Scientist: The surface this minibinder covers is a helical face and its neighbouring strands and loops, on a C-type lectin domain-containing protein from Mytilus.

The target is MTLAVLFGIFFLLSDVSSECQLGWQHYEKTCYWFSTTTLSWHSAASSCRSHGAELASVLTAAENAYLRYFAAAFGHSYWIGGDDEVVEGSWTWAGTDAPIDYNDWGPGEPGGARNENCLAIYHPINYHWVDADCKYPSFRYICEKPYPESGPGHGIGK

The starting binder is QDESEDFEPLLEPEDSDEETEEQKEFLLNFLQQVLSELLSSGNDSEATQKFIKSIKARIEELESQ

How do they meet?

Colleague: Mainly through the binder's second and third helices, which lie against target Ala62, Ala65, Arg68, Tyr69 and Tyr27. All structures and outcomes here are computed predictions, not measurements.

Scientist: The first step is p.Leu10Lys + p.Val34Ala. Binder Leu10 rests on target Tyr69, Ala72 and Ala73, and Val34 on target Ala65. Would I regret ordering it?

Colleague: Probably; predicted binding gets far worse, and no reliable pose emerges. Adding charge at one nonpolar contact and shrinking another could each be costly.

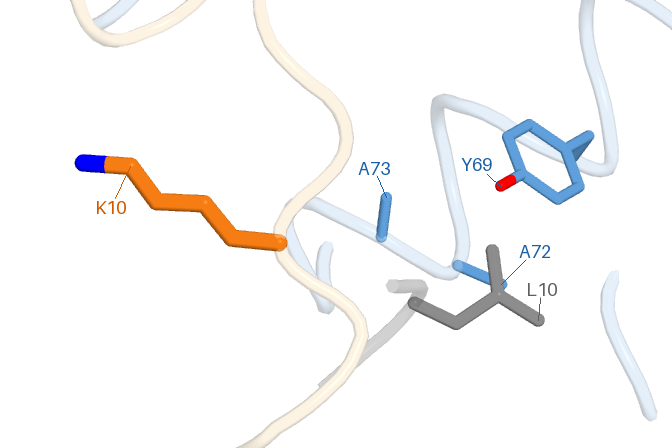
Close-up of p.Leu10Lys near target Tyr69, Ala72 and Ala73, with the old side chain gray, the new one orange and target residues blue. Throughout, dashed lines are the polar contacts of just the one model drawn; the discussion ignores those that don't recur across predictions.

Scientist: Binder Gln33 grazes target Arg68, Asn126 and His128. Is p.Gln33Asp predicted to be stronger or weaker than the running best?

Colleague: Stronger in the prediction, so it becomes the running best. Asp33 forms a salt bridge with target Arg68, and that charge pairing probably explains the gain. The pose also shifts, bringing binder Glu37 against target Ala61 and Ala65 and into a hydrogen bond with Asn64.

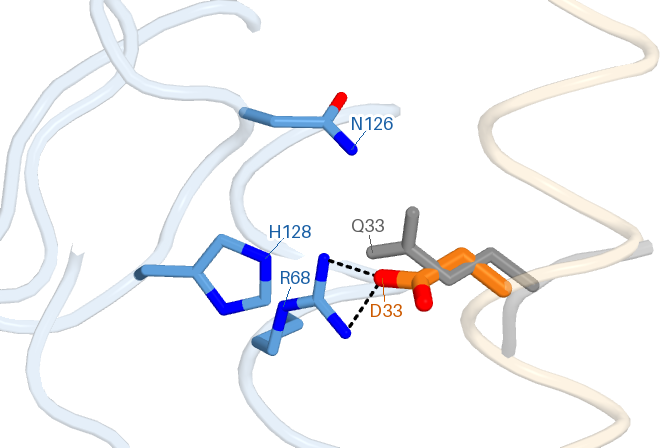
Close-up of p.Gln33Asp with target Arg68, Asn126 and His128.

Scientist: Binder Gln23 has no lasting target contact. Is p.Gln23Glu predicted to bind less well?

Colleague: No, comparable binding is predicted. Glu23 finds no partner either, and we keep the running best.

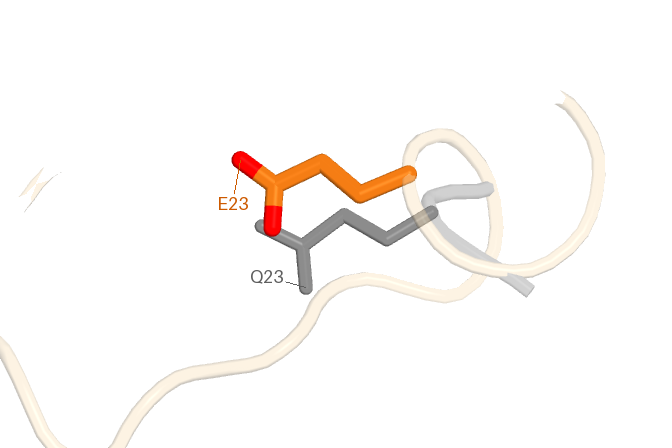
Close-up of p.Gln23Glu, with no target residue near enough to draw.

Scientist: Binder Ser41 nestles against target Ala61 and Ala62. Would I regret p.Ser41Lys?

Colleague: Probably; predicted binding is far worse. Lys41 only brushes Ala61, and binder Asn43 comes off target Ala62. A long, charged side chain seems ill suited to such a close fit.

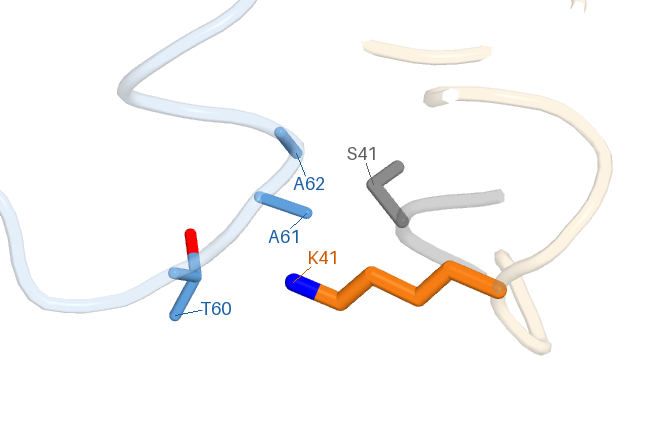
Close-up of p.Ser41Lys with target Thr60, Ala61 and Ala62.

Scientist: Binder Glu3 makes no steady contact. Is p.Glu3Ser modelled as stronger or weaker?

Colleague: Neither; it is predicted to bind equivalently. Ser3 stays unengaged too, and isn't kept.

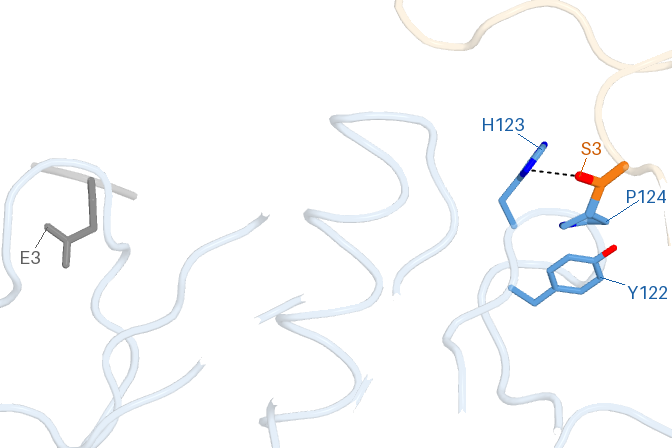
Close-up of p.Glu3Ser with target Tyr122, His123 and Pro124.

Scientist: In p.Phe7Leu + p.Leu38Asp, binder Phe7 has no regular partner, while Leu38 covers target Ala62 and Ala65. Is this variant expected to bind less well?

Colleague: No, about the same is expected, so the running best stands. Leu7 is unengaged, and Asp38 hardly reaches target Ala61. In a shifted pose, binder Glu37 loses its salt bridge to target Arg68, but Asp33 gains hydrogen bonds to target Asn126 and His128, which may compensate.

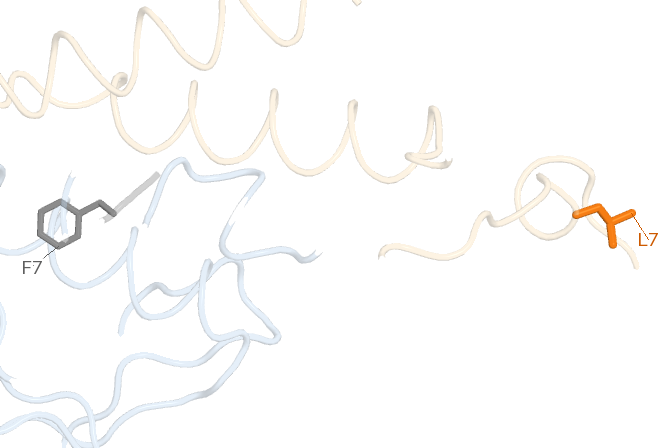
Close-up of p.Phe7Leu, with no target residue near enough to draw.

Scientist: What about p.Ser41Thr + p.Arg58Leu? Binder Ser41 sits on target Ala61 and Ala62, and Arg58 skims target Tyr69. Would I regret that order?

Colleague: Probably; modelled binding gets worse. Thr41 retains both alanines and Leu58 meets target Ile9 and Tyr69, but binder Asn43 again leaves target Ala62. That echoes the lysine and suggests crowding at position 41, though Leu58 may share the blame.

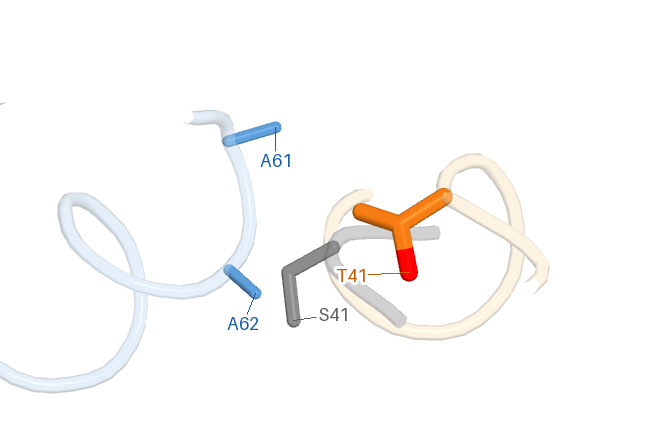
Close-up of p.Ser41Thr with target Ala61 and Ala62.

Scientist: Take p.Leu11Ile + p.Leu38Glu. Binder Leu11 has no stable contact, and Leu38 lies on target Ala62 and Ala65. Is it predicted to be stronger or weaker?

Colleague: Far weaker in the prediction, with no trustworthy pose. Charge alone can't explain it, since the Asp38 variant was tolerated. The longer glutamate may be harder to accommodate beside those alanines, or Ile11 may contribute.

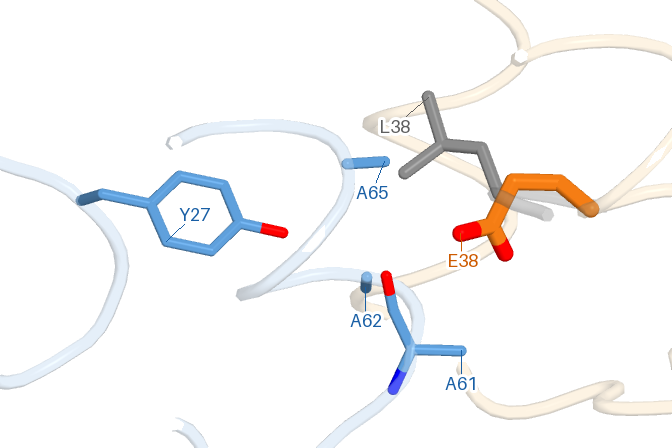
Close-up of p.Leu38Glu with target Tyr27, Ala61, Ala62 and Ala65.

Scientist: Next is p.Glu8Ala + p.Val34Ile. Binder Glu8's initial backbone hydrogen bond to target Tyr69 is absent from the running best, and Val34 touches target Ala65. Would one anticipate a drop in predicted binding?

Colleague: No; better binding is predicted, and both mutations join the running best. Ala8 has no steady contact, while Ile34 reaches target Arg68 as well as Ala65. Fuller nonpolar packing is a plausible reason, consistent with the poor Ala34 variant, but neither mutation is tested alone.

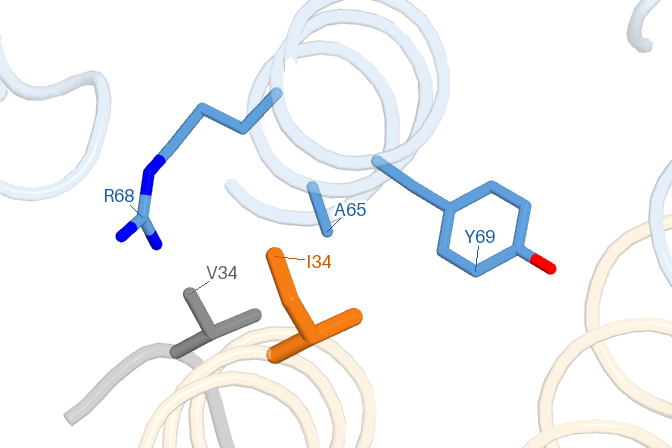
Close-up of p.Val34Ile with target Ala65, Arg68 and Tyr69.

Scientist: Neither binder Pro9 nor Arg58 now holds on to the target. Would I regret p.Pro9Leu + p.Arg58Trp?

Colleague: Probably; predicted binding drops. The pose moves, yet neither new residue engages the target, so the contacts don't explain the loss.

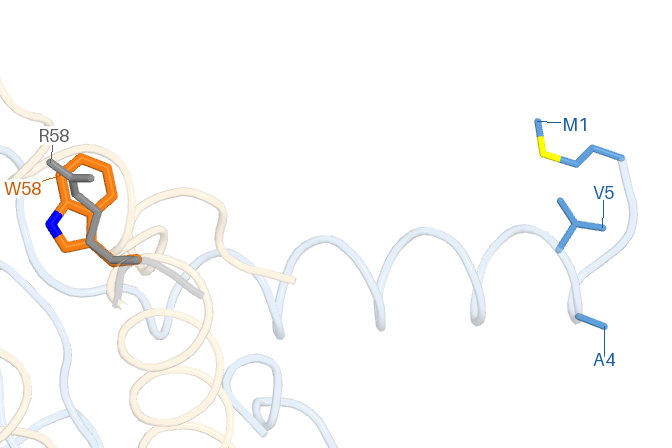
Close-up of p.Arg58Trp with target Met1, Ala4 and Val5.

Scientist: In p.Ala47Met + p.Lys50Leu, binder Ala47 leans on target Tyr27 and Glu28, and Lys50 is free. Is the variant modelled as stronger or weaker?

Colleague: Neither; computed binding is equivalent, so it isn't adopted. Leu50 remains free. Met47 adds contact with target His26, but binder Asn43 loses its hydrogen bond to target Glu28, perhaps an even trade.

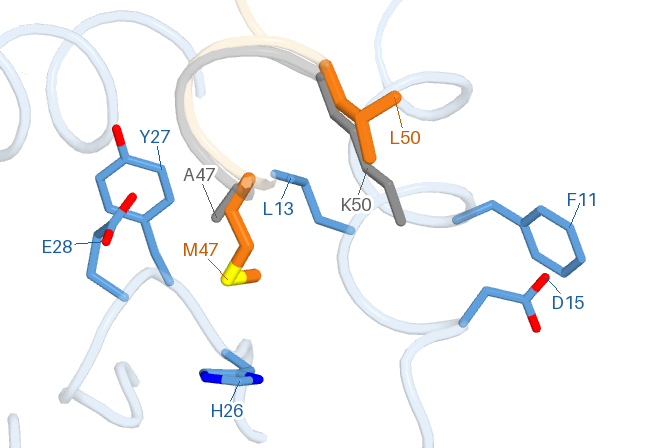
Close-up of p.Ala47Met + p.Lys50Leu with target residues including His26, Tyr27 and Glu28.

Scientist: Binder Ser4 and Ser16 both lack steady contacts. Is p.Ser4Gly + p.Ser16Ala expected to bind less well?

Colleague: No, similar binding is expected. Neither replacement engages the target, and the running best stays.

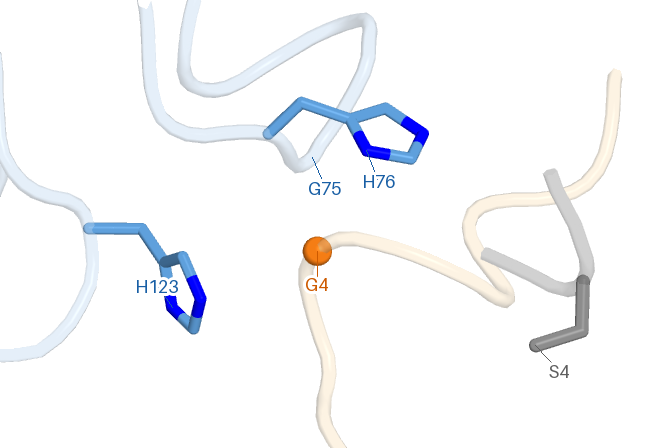
Close-up of p.Ser4Gly with target Gly75, His76 and His123.

Scientist: Binder Asn43 hydrogen-bonds to target Glu28 and touches Ala62. Would I regret p.Asn43Gln?

Colleague: Not really; predicted binding is unchanged, so Asn43 stays. Gln43 holds Ala62 but gives up the hydrogen bond, which therefore looks dispensable.

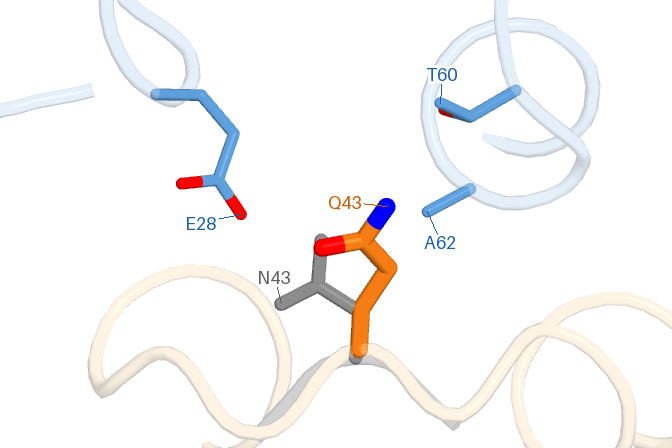
Close-up of p.Asn43Gln with target Glu28, Thr60 and Ala62.

Scientist: Consider p.Glu37Ile + p.Glu61Tyr. Binder Glu37 lies against target Ala61, Asn64 and Ala65, hydrogen-bonds to Asn64 and Tyr102, and pairs with Arg68, close to the like charge of Asp104. Binder Glu61 has no steady partner. Does the prediction come out stronger or weaker?

Colleague: Neither, by prediction, and it isn't kept. Ile37 retains only target Ala61, and Tyr61 finds nothing. Relief from repulsion by target Asp104 may offset the lost polar bonds.

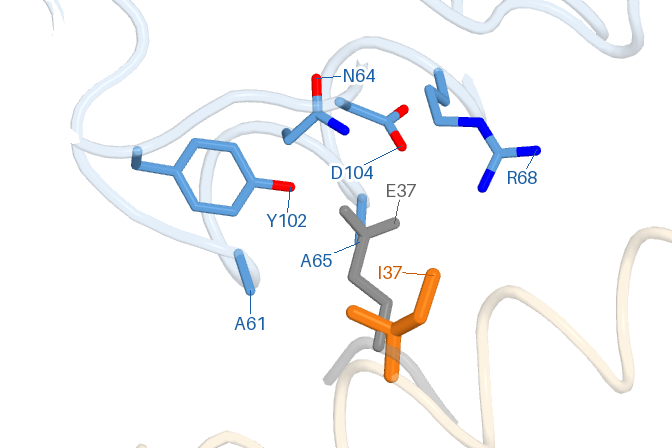
Close-up of p.Glu37Ile with target Ala61, Asn64, Ala65, Arg68, Tyr102 and Asp104.

Scientist: Would one anticipate lower predicted affinity from p.Ser4Gly alone, at that unengaged binder serine?

Colleague: No, comparable binding is predicted. Gly4 makes no lasting contact and isn't carried forward.

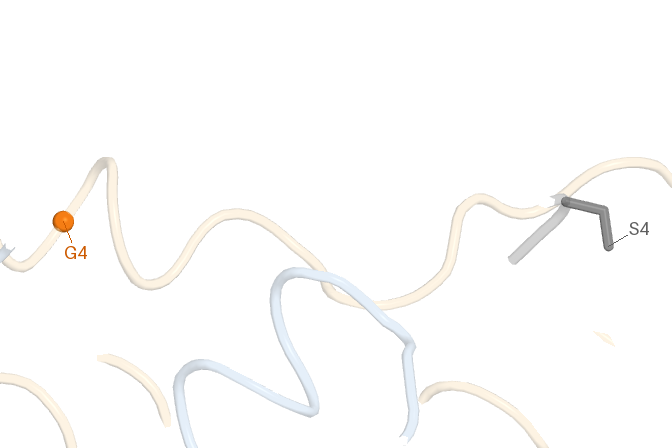
Close-up of p.Ser4Gly, with no target residue near enough to draw.

Scientist: Would I regret p.Glu37Thr + p.Ser40Phe? Binder Glu37 has that network around target Asn64, Arg68 and Tyr102, and Ser40 just grazes target Ala61.

Colleague: Not really; modelled binding holds level, leaving the running best in place. Thr37 rests on target Ala61 and Ala65, Phe40 has no steady contact, and binder Phe26 picks up target Asn126. Again, the glutamate's bonds seem to offer little net benefit.

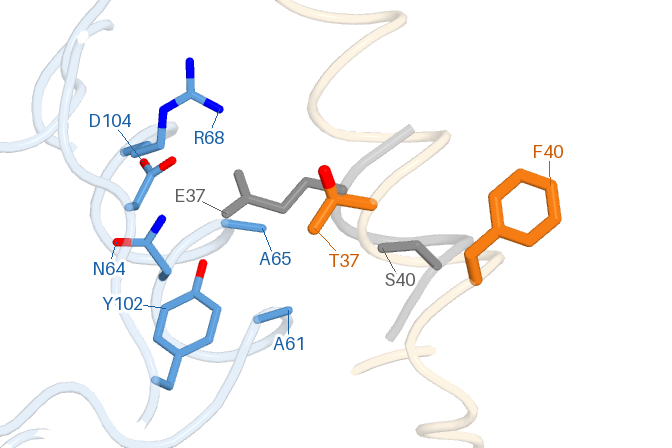
Close-up of p.Glu37Thr + p.Ser40Phe with target Ala61, Asn64, Ala65, Arg68, Tyr102 and Asp104.

Scientist: In p.Glu3Ser + p.Thr48Asn, binder Glu3 is unengaged, while Thr48 hydrogen-bonds to target Tyr27 and Glu28. Is it predicted to be stronger or weaker?

Colleague: Weaker, the prediction says. Asn48 keeps the bond to Tyr27 but loses Glu28. Ser3 still has no partner and was neutral alone in an earlier design, so replacing the threonine is the likelier cause.

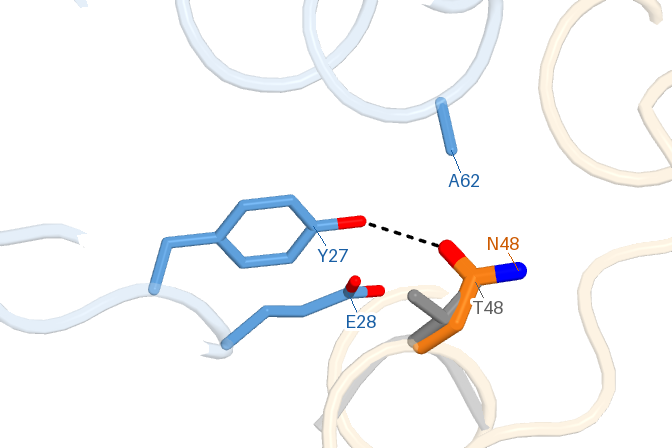
Close-up of p.Thr48Asn with target Tyr27, Glu28 and Ala62.

Scientist: Which design comes out best overall?

Colleague: The one carrying p.Glu8Ala + p.Gln33Asp + p.Val34Ile, predicted to bind far better than the start, with a confidently modelled interface.

Its sequence is QDESEDFAPLLEPEDSDEETEEQKEFLLNFLQDILSELLSSGNDSEATQKFIKSIKARIEELESQ

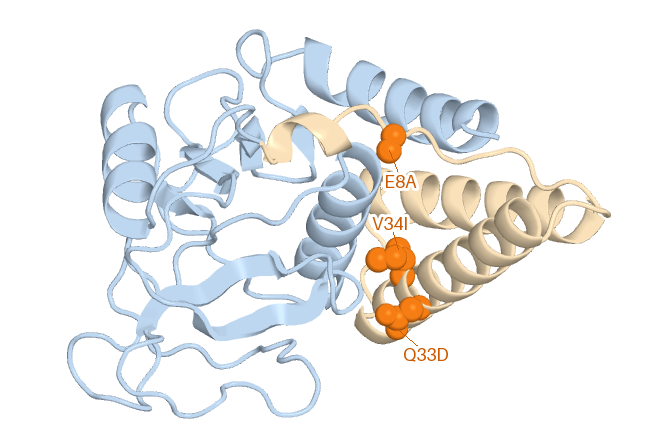
The final complex, with the target pale blue, the binder pale orange and side chains that differ from the start as orange spheres.

Scientist: So what does this target want from a binder?

Colleague: The predictions favor a nonpolar face over target Ala65, Tyr66 and Tyr69. Binder Phe30, Leu31, Phe51 and Ile55 supply much of it, although no step varies them. Around that core, they favor aspartate at binder position 33 to pair with target Arg68, probably isoleucine at 34, a small serine at 41 against target Ala61 and Ala62, and threonine at 48 to bond with target Tyr27 and Glu28. Binder positions 37, 43 and 47 appear more forgiving.

The clearest thing to avoid is lysine at 41. On evidence from paired mutations only, the predictions also discourage lysine at 10, alanine at 34, glutamate at 38 and large nonpolar replacements for binder Arg58.